# Side-chain substitutions in a minibinder for NAD(P)H dehydrogenase (quinone)

Target, NAD(P)H dehydrogenase (quinone): MAERVQQAAEAAGAEVRLRHVAELAPDEAIDSQPAWRAHVDAVAGQPGATPDDVVWADAVVFGTPTRFGNVSAQLKQFIDTCGPQWGQGLLADKVYAGFTSAQTLHGGHEATLLSLYTTMYHWGGIVVPPGYTDALKFADGNPYGVSHATGANNDAPLGDTETAALDHLAQRVVSVAQRLAG

Starting minibinder, 71 residues: MTRTIKIAVIPTPMVDPMDGWARLWFKKNADSPRAHRIYRRYLRMLIRAAKAMGSSPDWLRELLAELEASE

Predicted complex (target, then binder):
């Protein structure tokens, strides 16, 4: 999901930082789930997210699994570290958007995206949803953002509907951010 | 376009970590017969869910076998 957003935003002419949020779980928890260990290993040489990455950006696209209809603990901890930047007014007037996942089709995708956007409201952010601004959005049916049902093993591949929705989200985020900058 | 737009893409792991936390909880409580019953029921539920969703339950069966070996 994140790599697809990066690719589509770069193709639209944006400069992209891909920054993974810090892992909080002990190795015992990570090792019990193959997909989780695979992700941790795949990103192990890559730059971690910092509050300065949010300050640097004209727009931020957050990605989170659905955790009981909320953002992940890892993302919530990152959000909490942005308090000093918020207090300086450095997080305001940026574009914010989100993507999420759950194991099932109705696993709380929209609730999670709405909970994320509640934080963006507190930052004075401008939430840019995909809505139904393109006919392709009727295929995935999520006007709040992009969602993916990962299956019971967290390994269901992205389909054409999800990849089209991610491309559309990235293009729309770049377009709206361009209008605000001008 | 007047300037290059800067985008931060900030993901977390897009996987459900509940099984990892459940395993850690079990290891901390492994001396309790009640904890064995709770964790066995949980793993069996996840195996049924994986089958219902058309996913392989094999990694969950490995966890269940590990539990049974510890009993």
């Amino acid at each position: 999901m994140a790599e697809r957003v990066q690719q589509a935003a770069e193709a639209a002419g944006a400069e992209v930082r891909l920054r993974h949020v810090a892992e909080l779980a002990p190795d015992e928890a990570i090792d019990s789930q193959p997909a989780w260990r695979a992700h941790v290993d795949a990103v192990a040489g890559q730059p971690g997210a910092t509050p300065d990455d949010v300050v640097w950006a004209d727009a931020v696209v957050f990605g989170t699994p659905t955790r009981f209809g909320n953002v992940s603990a890892q993302l919530k901890q990152f959000i909490d570290t942005c308090g000093p930047q918020w207090g300086q007014g450095l997080l305001a007037d940026k574009v914010y958007a989100g993507f999420t996942s759950a194991q099932t089709l109705h696993g709380g995708h929209e609730a999670t995206l709405l909970s994320l956007y509640t934080t963006m409201y507190h930052w004075g952010g401008i939430v840019v949803p995909p809505g139904y601004t393109d006919a392709l959005k009727f295929a995935d049916g999520n006007p709040y953002g992009v969602s993916h049902a990962t299956g019971a093993n967290n390994d269901a591949p992205l389909g054409d509907t999800e990849t089209a929705a991610l491309d559309h989200l990235a293009q729309r985020v770049v377009s709206v951010a361009q209008r605000l900058a001008g | 376009m007047t300037r290059t737009i800067k985008i931060a893409v900030i993901p977390t792991p897009m996987v459900d970590p509940m099984d990892g936390w459940a395993r850690l909880w079990f290891k901390k409580n492994a001396d309790s017969p009640r904890a064995h019953r709770i964790y066995r029921r949980y793993l069996r539920m996840l195996i049924r869910a994986a089958k219902a969703m058309g996913s392989s339950p094999d990694w969950l069966r490995e966890l269940l076998a590990e539990l049974e070996a510890s009993e």

In the starting model, binder residues 6–11 formed a strand hydrogen-bonded between the target strands around Arg17 and Val61. The following loop ran past the target's Trp36, Arg67 and Gln103, while the binder's helices met the target near Ser32 and Ala152. All complexes described here were modelled, and every binding outcome is a prediction, not a measurement.

Each design was compared with the baseline, meaning the best design up to that point.

## Phenylalanine in place of Leu60

The binder's Leu60, in its third helix, had no lasting target contact. Introducing phenylalanine improved predicted binding, and this design became the baseline. The ring reached the target's Ala152, as did binder Ser55, which probably outweighed the lost hydrogen bond between binder Trp59 and target Asn153.

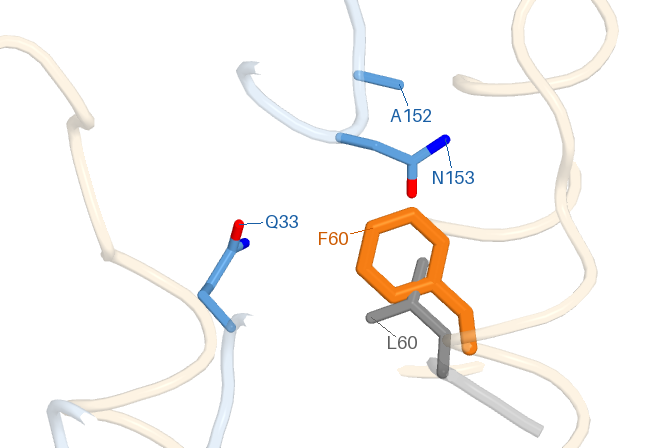
Phenylalanine (orange) in place of Leu60 (gray), with target Gln33, Ala152 and Asn153 in blue. Dashes in these pictures mark polar contacts in a single prediction; some don't hold up in repeat predictions, and the text doesn't count them.

## Isoleucine in place of Met53

Met53, in the binder's second helix, lay against target Gln103, Thr104, Gly151 and Ala152. With isoleucine, the complex was predicted to hold as before, and the baseline stood. The shorter, branched chain touched only Gly151 and Ala152, suggesting that methionine's extra reach added little.

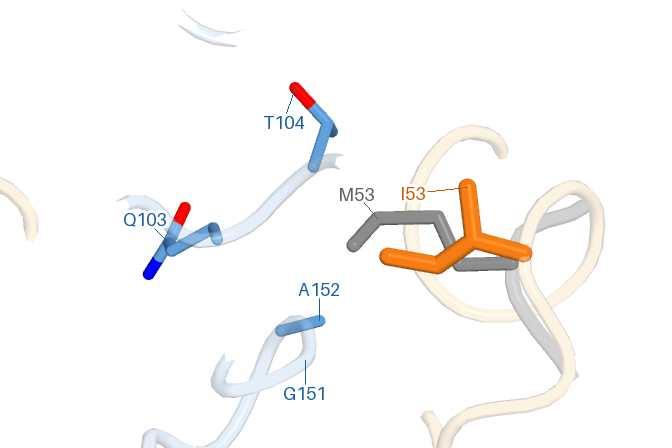
Isoleucine in place of Met53, beside target Gln103, Thr104, Gly151 and Ala152.

## Arginine in place of Ile7

The binder's strand residue Ile7 paired its backbone with target Glu15 and Arg17 and nestled against Ala59 and Val174. Arginine was predicted to be highly detrimental relative to the baseline and was dropped. The binder could no longer be placed reliably, so no new contacts could be read. A long, charged side chain probably could not fit this hydrophobic space.

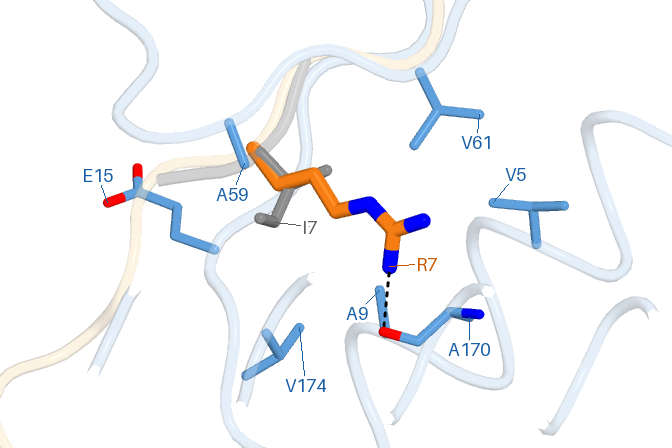
Arginine in place of Ile7, among target Val5, Ala59, Val61 and Val174.

## Glutamine in place of Asp16

The binder's loop residue Asp16 formed a salt bridge with target Arg67 and a backbone hydrogen bond to Asn154. Predicted binding with glutamine was on par with the baseline, so aspartate stayed. The neutral amide hydrogen-bonded to Arg67, apparently an adequate replacement in this setting.

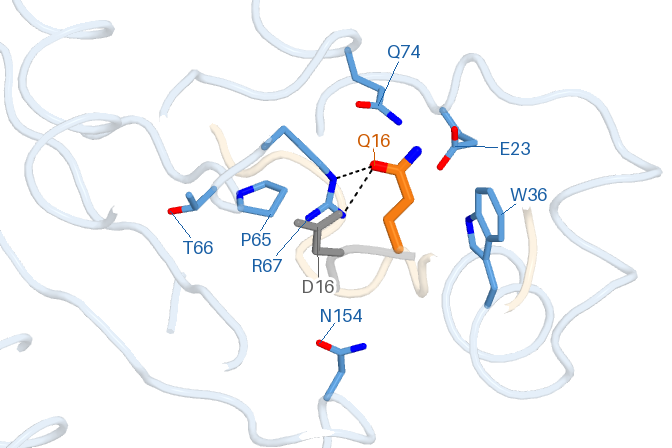
Glutamine in place of Asp16, near target Thr66, Arg67 and Asn154.

## Tyrosine in place of Leu24, arginine in place of Trp59

Leu24, in the binder's first helix, touched target Glu28; Trp59, in its third, met target Ser32 and Pro34. In predicted binding, the double variant was improved, and it became the baseline. Tyr24 spread across target Pro26, Glu28 and Ala29, while Arg59 retained the Pro34 contact and a hydrogen bond to the Ser32 backbone. Broader aromatic coverage may have helped, but neither substitution was tested alone.

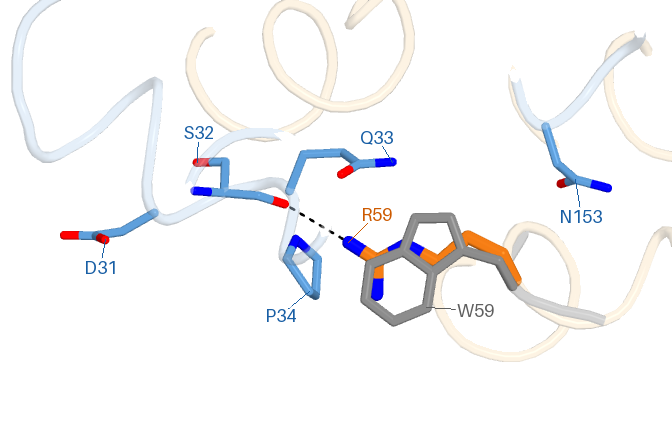
Arginine in place of Trp59, with target Ser32, Gln33 and Pro34.

## Alanine in place of Ile10

On the binder's strand, Ile10 rested against target Val60, Phe62 and Phe78. Introducing alanine brought no real shift in predicted binding, and isoleucine was retained. Of those neighbours, alanine reached only Phe62, but backbone pairing with target Val61 and Gly63 survived and may have mattered more than bulk.

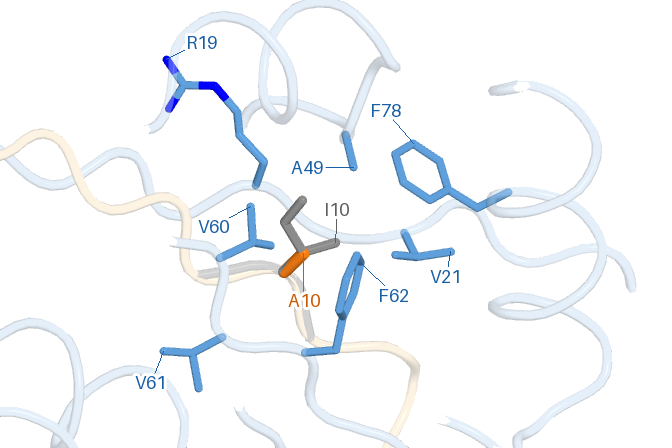
Alanine in place of Ile10, facing target Val60, Phe62 and Phe78.

## Asparagine in place of Lys6, tryptophan in place of Phe60

The binder's Lys6 leaned on target Trp56 from the strand, and its Phe60 touched target Ala152. Owing to these substitutions, the modelled complex weakened, and neither was kept. Asn6 preserved the strand pairing and added a hydrogen bond to the Trp56 backbone, whereas binder Trp60 and Ser55 lost hold of Ala152. An oversized ring was a plausible cause, though the pair left that unresolved.

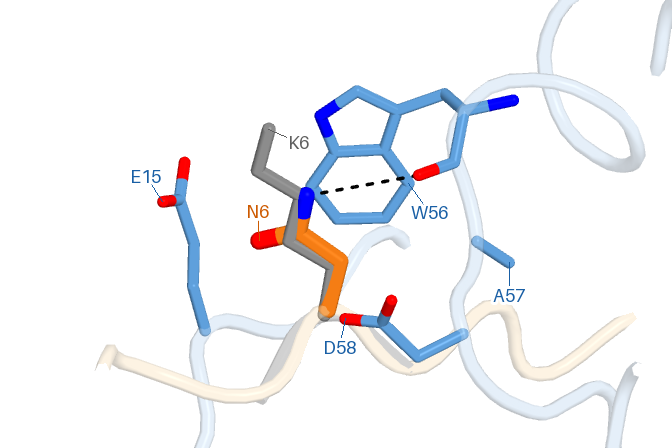
Asparagine in place of Lys6, alongside target Trp56, Ala57 and Asp58.

## Histidine in place of Pro13, asparagine in place of Asp16

In the binder's loop, Pro13 touched target His39, and Asp16 engaged target Arg67, Gln103 and Asn154. Together the substitutions were predicted to be neutral, leaving the baseline in place. His13 hydrogen-bonded to target Glu23 and Trp36, while Asn16 gave up the salt bridge. A gain may have offset a loss, or both effects may have been small.

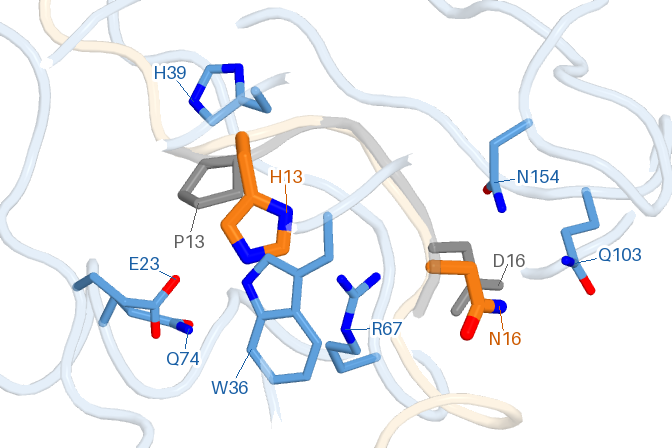
Histidine in place of Pro13 and asparagine in place of Asp16, with target Glu23, Trp36, His39 and Arg67.

## Lysine in place of Thr4

Thr4, near the binder's amino terminus, contacted target Ala14 and Glu15. Computed binding after the substitution matched the baseline, which was kept. Lysine touched only Glu15 and formed no salt bridge: neighbouring opposite charges do not necessarily pair.

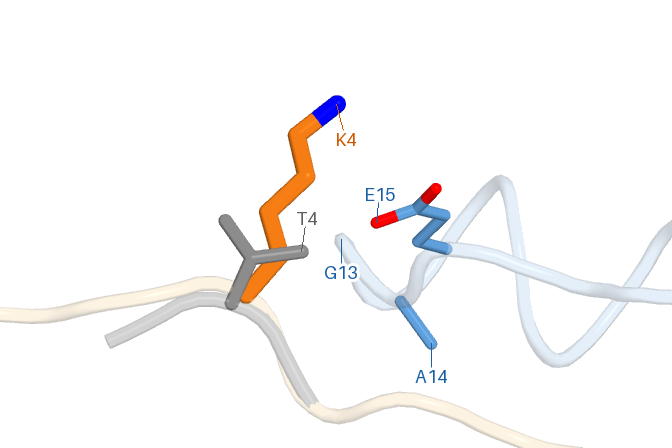
Lysine in place of Thr4, by target Gly13, Ala14 and Glu15.

## Arginine in place of Leu46

Leu46, in the binder's second helix, made no persistent contact with the target. Binding-wise, the arginine variant was predicted to be improved, and it became the baseline. Arg46 hydrogen-bonded to target Gln103 and the Ala152 backbone, and binder Asp16 also gained a bond to Gln103, although binder Arg59 lost its bond to target Ser32. Arginine's length and hydrogen-bond donors probably let it link target loops that leucine could not reach.

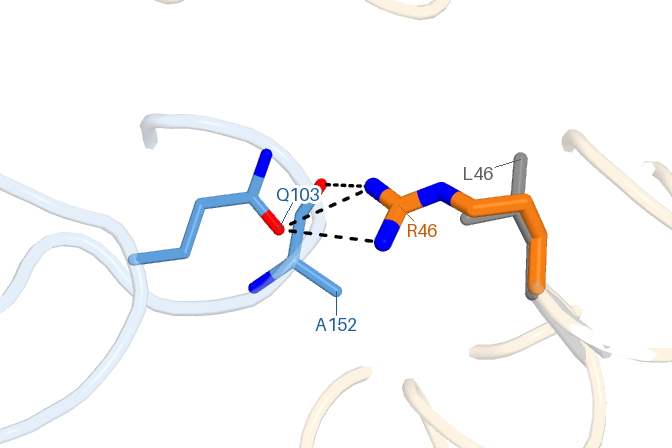
Arginine in place of Leu46, with target Gln103 and Ala152.

## Methionine in place of Arg46

The binder's Arg46 now bridged target Gln103 and Ala152. Introducing methionine produced a decline in predicted binding, so arginine stayed. Methionine only grazed Gln103, and binder Asp16 lost its hydrogen bond to that residue. A long chain without a polar tip seemed insufficient.

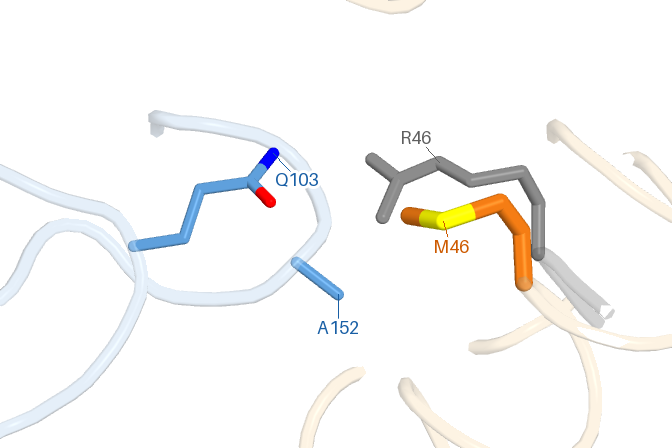
Methionine in place of Arg46, near target Gln103 and Ala152.

## Arginine in place of Lys6

Besides touching target Trp56, the binder's Lys6 paired with the backbone of target Asp58 and Ala59. With arginine, the modelled complex remained about as stable, and lysine was kept. Arginine preserved these interactions and also reached target Ala57, as might be expected of a conservative exchange at a position held largely through its backbone.

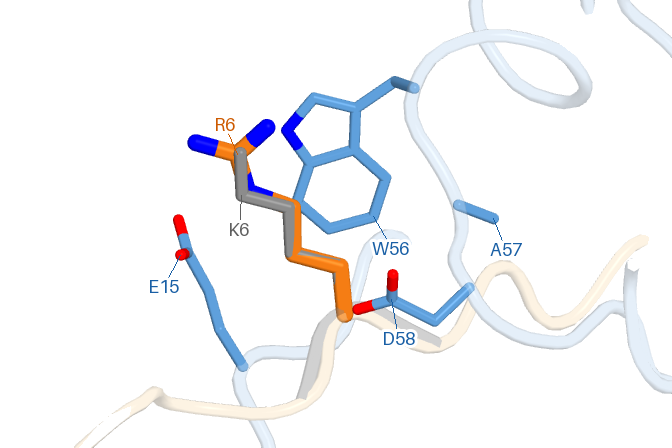
Arginine in place of Lys6, beside target Trp56, Ala57 and Asp58.

## Alanine in place of Asp16

In this baseline, the binder's Asp16 combined its salt bridge to target Arg67 with a hydrogen bond to Gln103. Alanine was predicted to be severely detrimental and was discarded. Only the backbone bond to target Asn154 remained at this position, suggesting that the carboxylate had organized the surrounding polar contacts.

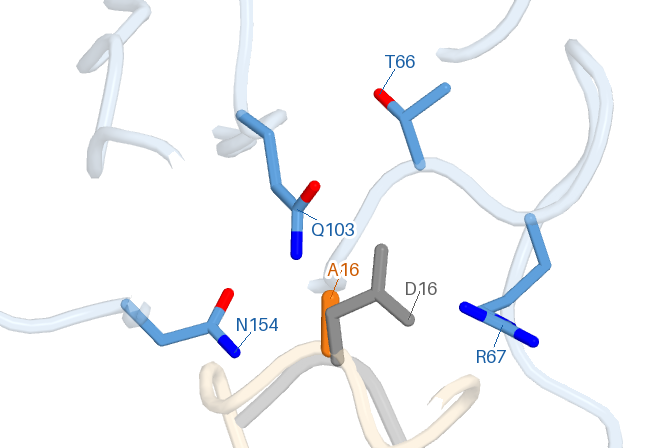
Alanine in place of Asp16, with target Arg67, Gln103 and Asn154.

## Arginine in place of Ile5

Just before the binder's strand, Ile5 lay against target Ala177 and Gln178. Expected binding with arginine was level with the baseline, which stood. Arg5 kept those contacts and formed a salt bridge with target Asp58, but binder Arg3 lost its own bridge to that residue, so the exchange probably cancelled out.

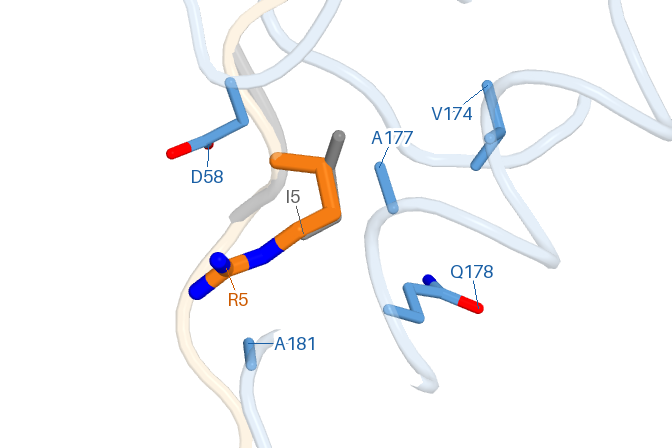
Arginine in place of Ile5, near target Asp58, Ala177 and Gln178.

## Glutamine in place of Asp16, with Arg46 present

The binder's Asp16, still paired with target Arg67, now shared target Gln103 with binder Arg46. In predicted binding, the glutamine variant was impaired, and it was set aside. Glutamine hydrogen-bonded to Arg67 and the backbones of target Thr66 and Ser101, but lacked the salt bridge and the Gln103 hydrogen bond. Since the same substitution had earlier been neutral, aspartate may have become more valuable as its surroundings changed, perhaps through the added positive charge of Arg46.

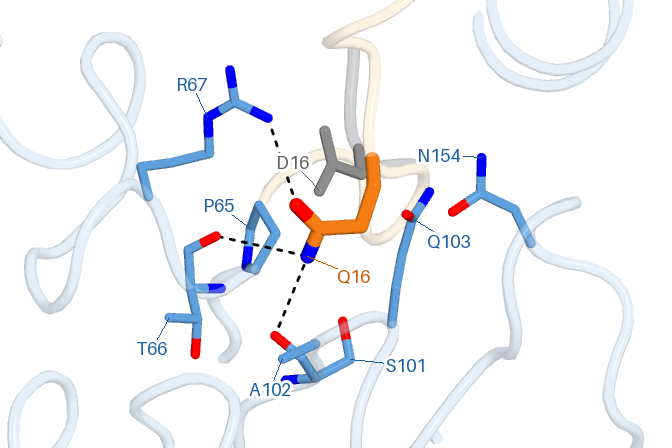
Glutamine in place of Asp16, among target Thr66, Arg67, Ser101 and Gln103.

## Glutamate in place of Arg23

Arg23, in the binder's first helix, touched target Ser32 and hydrogen-bonded to its backbone. Introducing glutamate lowered predicted binding, so arginine remained. Glutamate still touched Ser32 but could not donate that bond, and binder Asp16 lost its bond to target Gln103. Repulsion from the target's nearby Asp31 may have contributed.

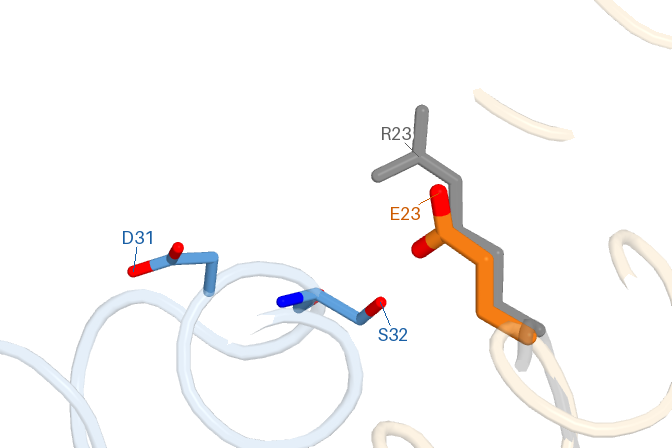
Glutamate in place of Arg23, next to target Asp31 and Ser32.

## Arginine in place of Pro13

The binder's Pro13 sat against target His39 and Gln74. With arginine, the complex was computed to stay much as it was, and proline was retained. Arg13 formed a salt bridge with target Glu23 and touched Trp36 and His39, but binder Val15 lost contact with those same rings, possibly offsetting the gain.

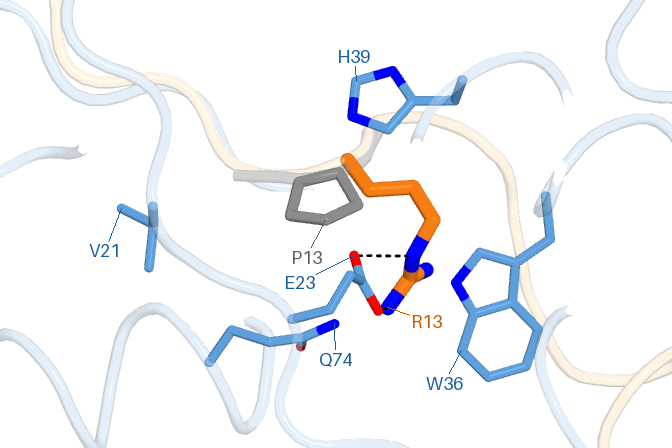
Arginine in place of Pro13, with target Glu23, Trp36, His39 and Gln74.

## Leucine in place of Ile10, glutamate in place of Arg23

The binder's Ile10 contacted target Val60, Phe62 and Phe78, while its Arg23 bonded to the target's Ser32 backbone. The pair was predicted to be detrimental relative to the baseline and was not adopted. Leucine kept isoleucine's contacts and added target Arg19; glutamate again lost the Ser32 bond. Because glutamate alone had also lowered predicted binding, it was the likelier cause.

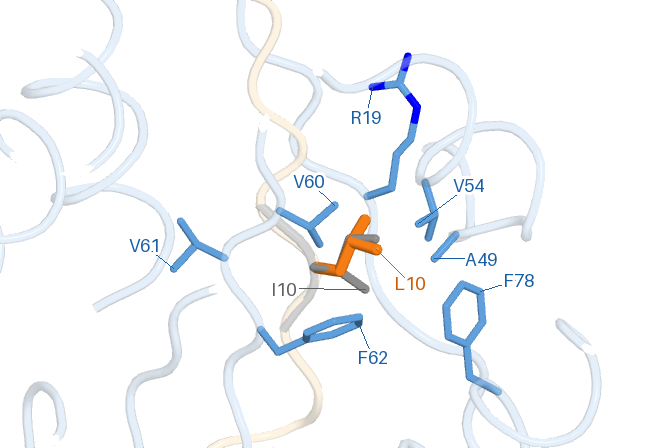
Leucine in place of Ile10, facing target Arg19, Val60, Phe62 and Phe78.

## The overall best design

The best design carried Tyr24, Arg46, Arg59 and Phe60. It was predicted to bind far better than the starting minibinder, and its interface was modelled with confidence.

Its sequence: MTRTIKIAVIPTPMVDPMDGWARYWFKKNADSPRAHRIYRRYLRMRIRAAKAMGSSPDRFRELLAELEASE

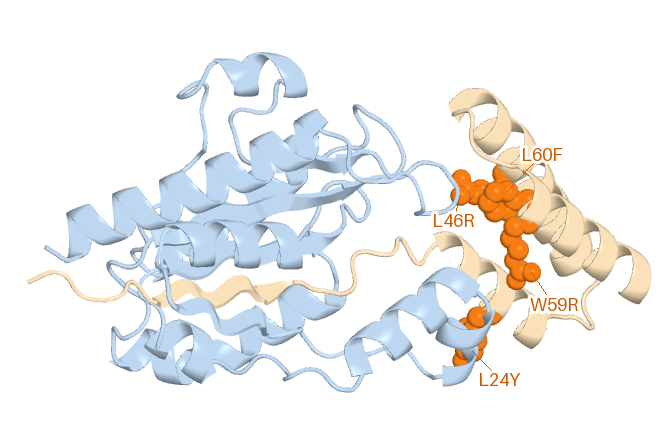
The whole final complex, with the target pale blue, the binder pale orange and side chains that differ from the start as orange spheres.

## What this target wants from a binder

The predictions favored a binder strand at positions 6–11 paired with the target on both edges, with hydrophobic isoleucine at position 7. Position 10 tolerated a smaller side chain. Binder Thr12, Met14, Val15 and Trp21 also made broad contact, though their preferences went untested.

Beyond the strand, the models favored aspartate at binder position 16 and arginine at 46, meeting at target Gln103, and arginine at 23 to bond with the target's Ser32 backbone. Tyrosine at 24 and arginine at 59 were supported only as a pair. Phenylalanine was preferred to leucine at 60, although its direct contact did not persist in the final model. The substitutions tried at binder positions 4, 5, 13 and 53 made little predicted difference, even when they formed new salt bridges.

The predictions argued against arginine at binder position 7, glutamate at 23, nonpolar side chains at 46, asparagine at 6 combined with tryptophan at 60, and removing the carboxylate at 16 once Arg46 was present.